Client: This site on a helix-turn-helix transcriptional regulator from Hyphomicrobiales mixes greasy side chains with charges and glutamines. How does a nanobody cover the former without stranding the latter?

The target sequence is: MYSHPQQGVPADEVLRLRQAAGAYIRKYREALGLSQRALAKEIGIEHYTFVSQIESGRGRVPPAQMVDWARALQIPQRTFAIQMMRFYDPLTFNMIFTEESAQLFADDRDQGDRSKVSDLEARLAKLESLVANR

The starting nanobody is: QVQLVESGGGLVQAGGSLRLSCAASGFSVSNAVMRWYRQAPGKEREWVAAIARIDDKAYYADSVKGRFTISRDNAKNTVYLQMNSLKPEDTAVYYCNVARFPLGDNMDEYWGQGTQVTVSA

Computed backbone of the complex, before any changes:
Amino acid sequence: MYSHPQQGVPADEVLRLRQAAGAYIRKYREALGLSQRALAKEIGIEHYTFVSQIESGRGRVPPAQMVDWARALQIPQRTFAIQMMRFYDPLTFNMIFTEESAQLFADDRDQGDRSKVSDLEARLAKLESLVANR
Amino acid sequence: QVQLVESGGGLVQAGGSLRLSCAASGFSVSNAVMRWYRQAPGKEREWVAAIARIDDKAYYADSVKGRFTISRDNAKNTVYLQMNSLKPEDTAVYYCNVARFPLGDNMDEYWGQGTQVTVSA
């Protein structure tokens, strides 16, 4: 078993969220013209049926593979992580984010080649302004 | 406001070349998956090429591999499709497309107006 449902989430809701995660992944794969086999090769997975299982909602992306999936799908790591959390760990997502704040963090201009230092600085400045309220 | 404006289409003889341009506004082409599609008369629109948002990795339909090259110029916020060794079956309206994936299940997708490419025998 690759994952367990988050406690406190009904089983049918877990399934719907897994299917939504799978659909999200499929849309990005298809947007690049990649077959499931090609995606599996880019990620380093031996059997493409694992990709098929995830896209149909019969599994989840393992945490250890998240960086490789994001890279292969050409999705910034932070955007991918936030989206996967929304689908796989909705109770934790709701503890950390509103939909508006999640969009703000995901809409940060790219974790790619620009600068992770610049991104961290912007996040620190935002947090500092929030705690500076006295 | 997202806008995509294609240019560079025209009439060309088989074996010739054209370069299509897609000028983007309202977003950075370096932050999006940029794609080219084409639609021949009476046919469904087909995917032609994509360029990665994080690096310059490019993807192509089998029918155009080795002949077409997608690229972008971030300073001009423009995506190009260099089309070489053109064949009559490449005749179509070519569309620039951007796919954006906001959080949630919805995909934002924007299309240009298209530019006609006609390849004569």
């Amino acid at each position: 078993m690759y994952s367990h449902p988050q406690q406190g989430v009904p089983a049918d809701e877990v399934l719907r969220l897994r299917q939504a995660a799978g659909a999200y992944i499929r849309k990005y794969r298809e947007a690049l013209g990649l077959s499931q086999r090609a995606l599996a090769k880019e990620i380093g997975i031996e059997h493409y049926t694992f990709v098929s299982q995830i896209e149909s909602g019969r599994g989840r992306v393992p945490p250890a593979q998240m960086v490789d999936w994001a890279r292969a799908l050409q999705i910034p790591q932070r955007t991918f992580a936030i989206q996967m959390m929304r689908f796989y760990d909705p109770l934790t997502f709701n503890m950390i984010f509103t939909e508006e704040s999640a969009q703000l963090f995901a809409d940060d201009r790219d974790q790619g080649d620009r600068s992770k230092v610049s991104d961290l600085e912007a996040r620190l400045a935002k947090l500092e302004s929030l705690v500076a309220n006295r | 406001q997202v806008q995509l404006v294609e240019s560079g289409g025209g009439l060309v003889q088989a074996g010739g070349s054209l370069r299509l341009s897609c000028a983007a506004s309202g977003f950075s082409v370096s932050n999006a998956v940029m794609r080219w599609y084409r639609q021949a008369p009476g046919k469904e629109r087909e995917w032609v090429a994509a360029i990665a948002r994080i690096d310059d990795k490019a993807y192509y339909a089998d029918s155009v591999k080795g002949r077409f090259t997608i690229s972008r110029d971030n300073a001009k916020n423009t995506v190009y499709l260099q089309m070489n060794s053109l064949k009559p079956e490449d005749t179509a309206v070519y569309y620039c497309n951007v796919a954006r994936f906001p959080l949630g299940d919805n995909m934002d997708e924007y299309w240009g107006q298209g530019t006609q490419v006609t390849v004569s025998a």

Consultant: We can compare swaps in the binder against the baseline, the best design so far. All structures and outcomes here are computed, not measured. Numbering is sequential along each chain, not by an antibody scheme.

Client: The first trial pairs Tyr59Thr in CDR2 with Phe101Val in CDR3. The tyrosine rests on target Leu32 and Leu34, the phenylalanine on target Tyr28.

Consultant: Predicted binding is far weaker, with no reliable pose. Losing two rings probably removes too much nonpolar surface.

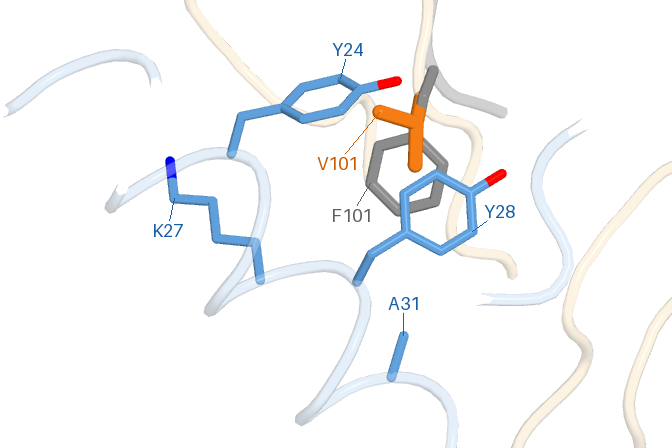
Phe101Val (old side chain gray, new orange) near target Tyr28 and Ala31 (blue). Here and below, any dashes link polar atoms that lie close in one sampled model; the text counts only contacts that most of the models share.

Client: What about Ala52Thr, beside target Gln74, with Phe101Glu, again at target Tyr28?

Consultant: That ranks far worse and gives no dependable structure. Burying a charge against Tyr28 could be costly, though threonine may contribute.

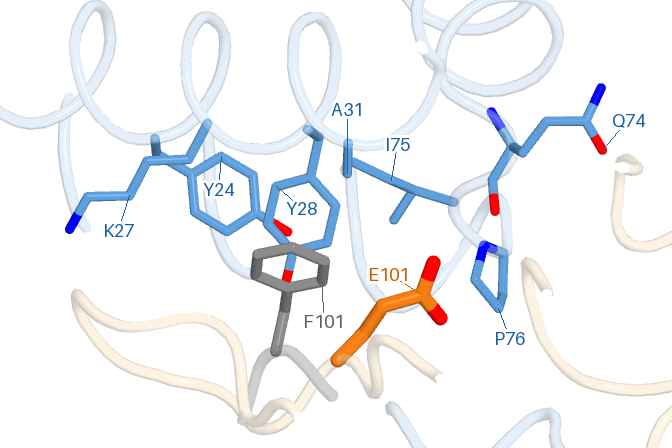
Phe101Glu with target Lys27 and Tyr28.

Client: And Arg53Pro with Phe101Leu? Arg53 lies against target Gln74 and Pro76, Phe101 against Tyr28.

Consultant: Predicted binding is stronger, making this the baseline. Pro53 only grazes Gln74, while Leu101 meets target Lys27 and Tyr28 and adds a backbone hydrogen bond to Tyr28. That may help, but either swap could be responsible.

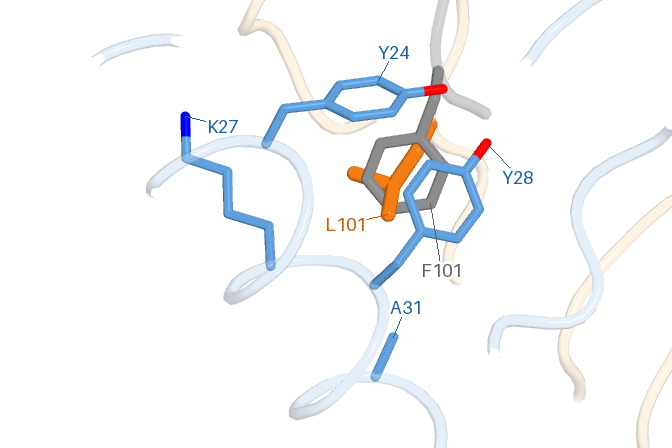
Phe101Leu with target Lys27 and Tyr28.

Client: Next come Ser30His, at a CDR1 position without steady contact, and Leu103Asn. The leucine touches target Gln83, Ala102, Gln103 and Ala106.

Consultant: The pair ranks worse. The pose shifts, His30 finds no lasting partner, and Asn103 retains only Gln103. A small amide probably covers those alanines poorly.

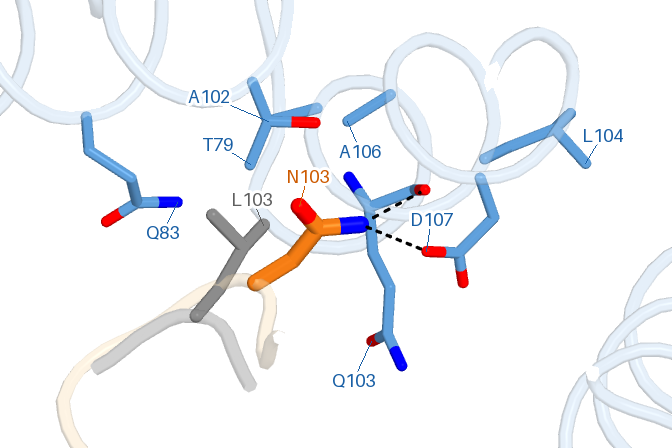
Leu103Asn with target Gln83, Ala102, Gln103 and Ala106.

Client: How about Arg35Lys with Ile54Phe? Arg35 touches target Ala31. Ile54 sits on target Gln74, Ile75 and Pro76, with a backbone hydrogen bond to Gln74.

Consultant: This is predicted to bind far more weakly, and its placement is uncertain. The ring may fit badly, or lysine may lack arginine's reach.

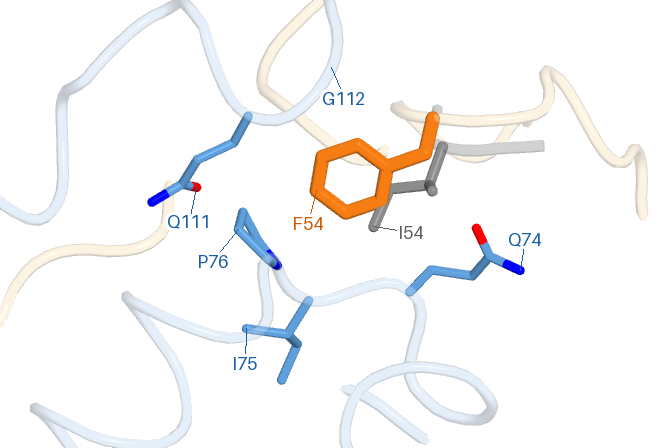
Ile54Phe with target Gln74, Ile75 and Pro76.

Client: Suppose Ile54Trp, on that same patch, accompanies Gly104Ala, where the glycine backbone bonds to target Gln83?

Consultant: It ranks far worse, without a credible pose. Extra bulk could crowd either spot.

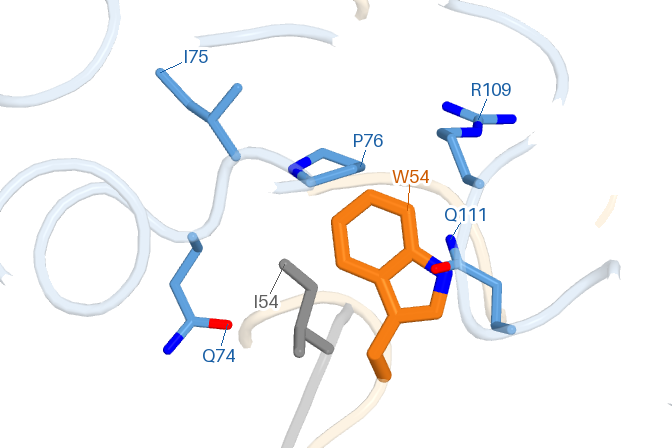
Ile54Trp, overlaid on the earlier pose, with target Gln74, Ile75 and Pro76.

Client: And Ala52Gln with Ile54Glu? Both old residues touch target Gln74.

Consultant: The combination is computed to be strongly unfavorable, leaving no trustworthy pose. Long polar side chains may not suit the neighborhood of target Ile75 and Pro76.

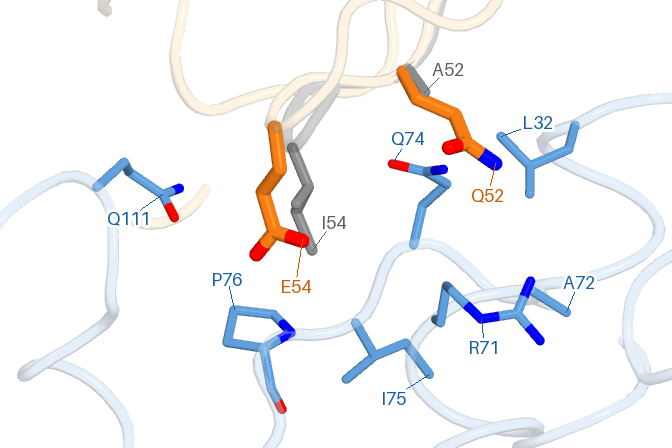
Ile54Glu and Ala52Gln, overlaid on the earlier pose, with target Gln74 and Pro76.

Client: Now take Pro102Asp, Leu103Tyr and Asp105Gly. Pro102 brushes target Tyr24, Leu103 occupies the patch around target Gln83, and Asp105 has a backbone bond to target Lys27.

Consultant: This is predicted to bind more tightly and becomes the baseline. Tyr103 keeps leucine's partners, adds target Ile82 and Arg86, and hydrogen-bonds to Arg86 and, through backbone, Gln83. Gly105 keeps the Lys27 bond, and Asp102 skims target Tyr28. The ring's wider coverage plausibly helps, though it isn't isolated.

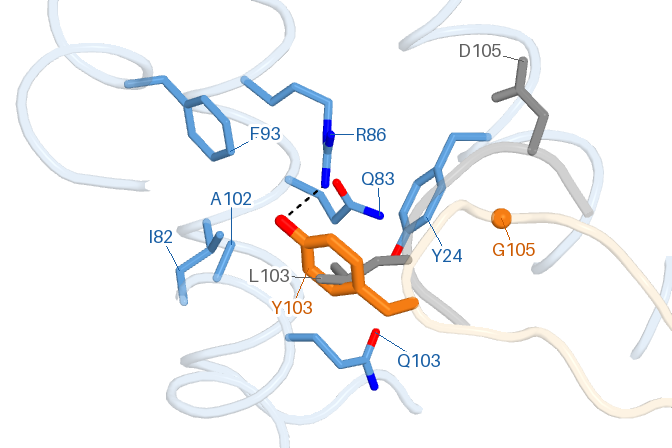
Leu103Tyr and Asp105Gly with target Ile82, Gln83 and Arg86.

Client: What of Arg35Asp and Tyr59His, replacing residues on target Ala31 and on Leu32 and Leu34, respectively?

Consultant: Predicted binding is much weaker, and no pose is convincing. Both replacements are smaller, so they may leave that nonpolar stretch uncovered.

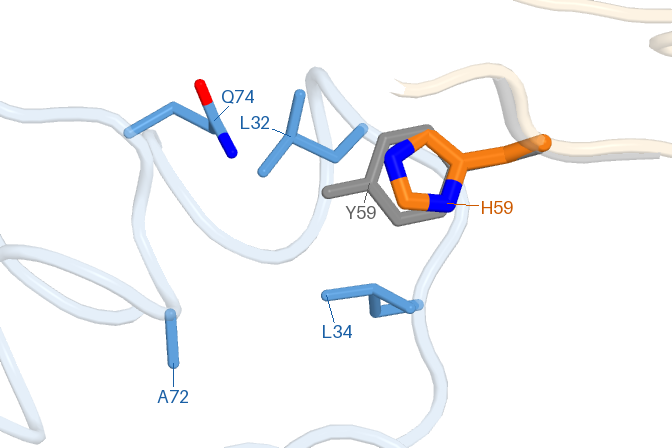
Tyr59His, overlaid on the earlier pose, with target Leu32 and Leu34.

Client: Then Ala99Leu with Tyr103Leu? Ala99 hardly reaches target Ala31, while Tyr103 spans target Ile82, Gln83, Arg86 and their neighbors.

Consultant: It ranks worse. The binder shifts as Leu99 meets target Lys27 and Tyr28. Leu103 has only a backbone bond to Arg86, and Gly105 loses its Lys27 bond. The new packing apparently doesn't repay those losses.

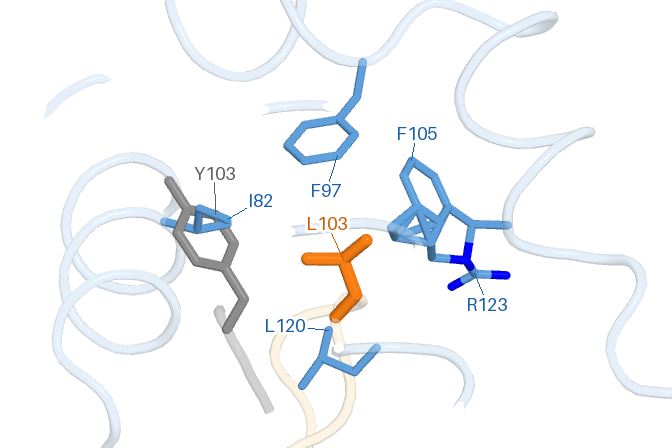
Tyr103Leu, with the old binder overlaid on the new pose, near target Ile82 and Phe97.

Client: What if Tyr59Arg and Tyr103Arg replace the rings on the target's leucines and its Gln83 patch?

Consultant: That is computed to be unfavorable. In a shifted pose, Arg59 gains a salt bridge to target Glu42 but leaves Leu32, and Arg103 touches only target Gln103. One charge pair seems poor compensation for the lost packing.

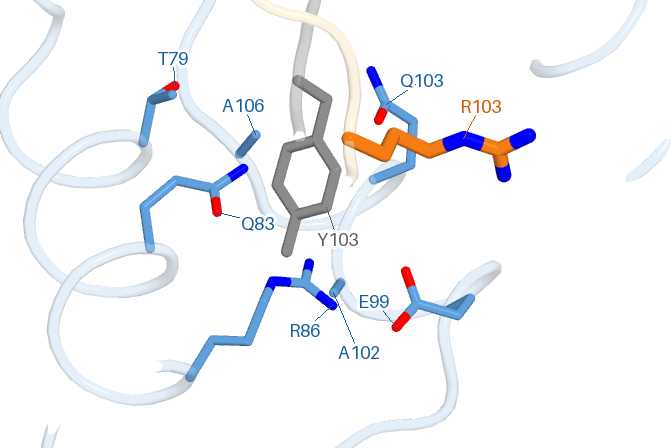
Tyr103Arg with target Gln83, Arg86 and Gln103.

Client: Consider Val33Lys, Arg35Tyr and Gly104Pro. Val33 rests on target Leu32, Arg35 on Ala31, and Gly104 lightly touches target Tyr24 and Gln83.

Consultant: They rank far worse, with the pose unresolved. A charge beside leucine, a bulky ring or a stiffened loop could each be responsible.

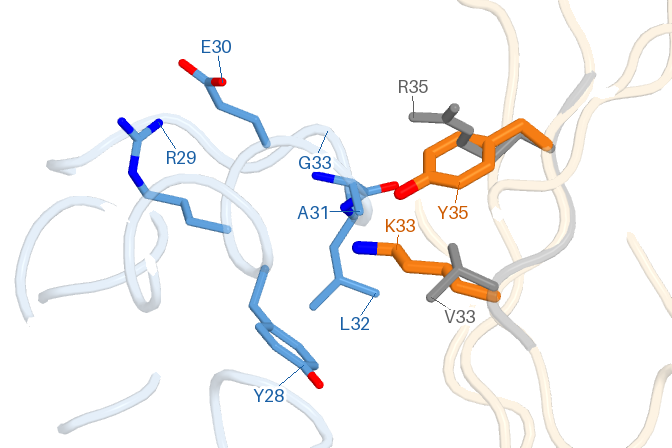
Arg35Tyr and Val33Lys, overlaid on the earlier pose, with target Ala31 and Leu32.

Client: And Ile54Leu, Tyr59Thr and Gly105Ala? The old residues meet the target at Gln74 through Pro76, the two leucines, and Lys27, respectively.

Consultant: Predicted binding is weaker. Leu54 holds Gln74 but loses Ile75 and Pro76, suggesting that shape matters beyond greasiness. Thr59 bonds to Leu32's backbone and touches target Gly33 and Leu34. Ala105 trades the Lys27 bond for contact with target Tyr24.

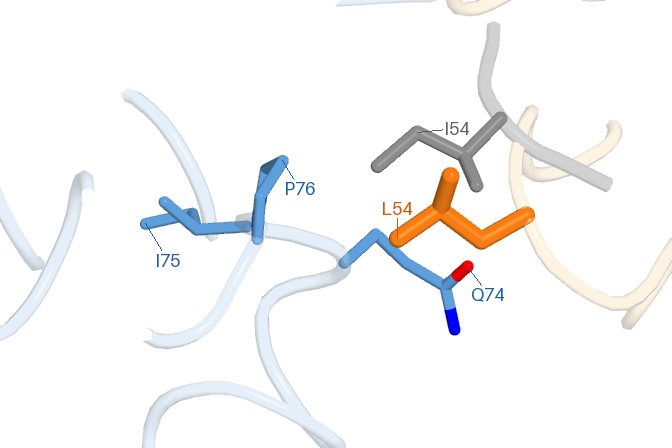
Ile54Leu with target Gln74, Ile75 and Pro76.

Client: How do Leu101Phe and Tyr103Phe fare? Leu101 lies on target Lys27 and Tyr28, while Tyr103 covers the Gln83 patch and bonds to target Arg86.

Consultant: The design ranks far better and is the new baseline. Phe101 adds target Ala31. Phe103 gives up Arg86 but gains target Thr79, keeping its other partners. Nonpolar coverage seems to outweigh that hydrogen bond, although the swaps aren't separated.

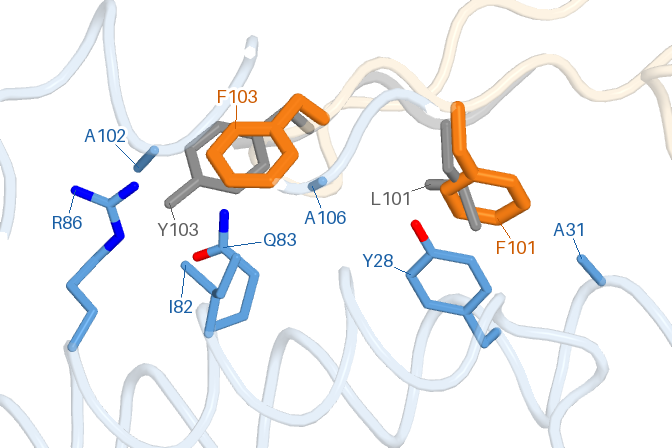
Tyr103Phe and Leu101Phe with target Tyr28, Ala31, Ile82 and Gln83.

Client: What about Phe103Leu with Gly105Tyr? Phe103 stretches from target Thr79 to Ala106, and Gly105 bonds to target Lys27.

Consultant: This is predicted to bind much more weakly. Tyr105 keeps that bond and reaches target Ala20 and Phe87. However, Leu103 loses Thr79 and Ile82, and binder Arg35 loses its bond to target Ala31. Thinner packing at 103 is a plausible cause.

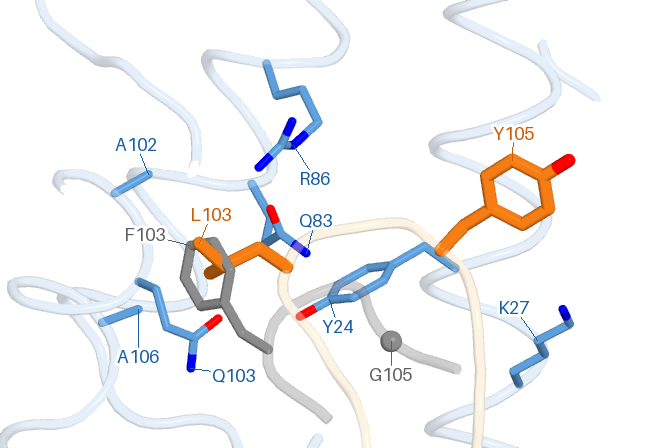
Phe103Leu and Gly105Tyr with target Lys27, Gln83 and Arg86.

Client: And Tyr59Phe, Phe101Tyr and Gly105Arg? Tyr59 covers the target's leucines, Phe101 its Lys27, Tyr28 and Ala31, and Gly105 bonds to Lys27.

Consultant: They rank far worse, with no reliable pose to explain why. Arginine near Lys27 might be repelled, but either hydroxyl change could matter.

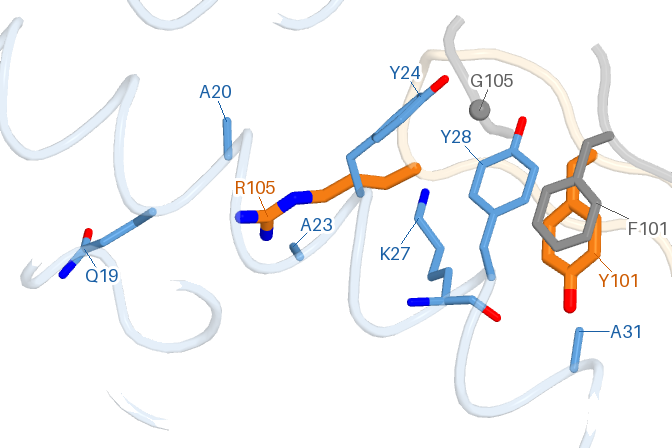
Phe101Tyr and Gly105Arg, overlaid on the earlier pose, with target Lys27 and Tyr28.

Client: Which design comes out best overall?

Consultant: The one carrying Arg53Pro, Pro102Asp, Leu103Phe and Asp105Gly, with Phe101 restored. It ranks far better than the start, and its interface is confidently predicted.

Its sequence is: QVQLVESGGGLVQAGGSLRLSCAASGFSVSNAVMRWYRQAPGKEREWVAAIAPIDDKAYYADSVKGRFTISRDNAKNTVYLQMNSLKPEDTAVYYCNVARFDFGGNMDEYWGQGTQVTVSA

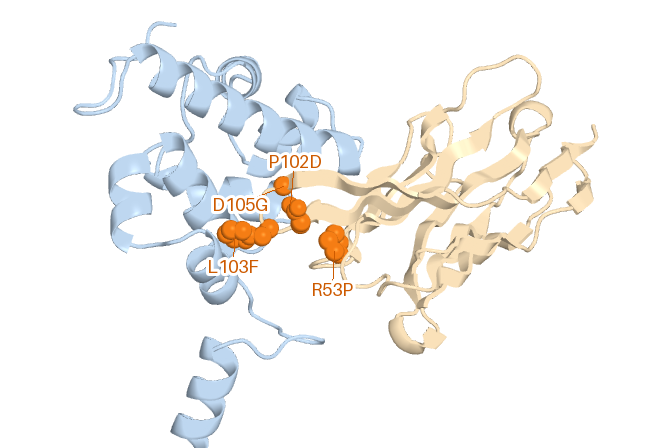
The final complex, with target pale blue, binder pale orange and side chains differing from the start as orange spheres.

Client: So what does this target want?

Consultant: The predictions favor two nonpolar rings in CDR3: Phe101 on target Lys27, Tyr28 and Ala31, and Phe103 across target Thr79, Ile82, Gln83, Ala102, Gln103 and Ala106. They also favor keeping binder Ile54 on target Gln74 through Pro76, and binder Val33 and Tyr59 on target Leu32.

Polar links in the model complete the interface: binder Arg35 to the backbone of target Ala31, Asp55 to target Gln74, Lys57 to target Glu42, and Gly105 to target Lys27.

Since swaps come in groups, the cautions are tentative. The predictions argue against charges at binder 101 or 103, a small amide at 103, bulky rings at 54, and replacing Arg35, Tyr59 or the glycines at 104 and 105.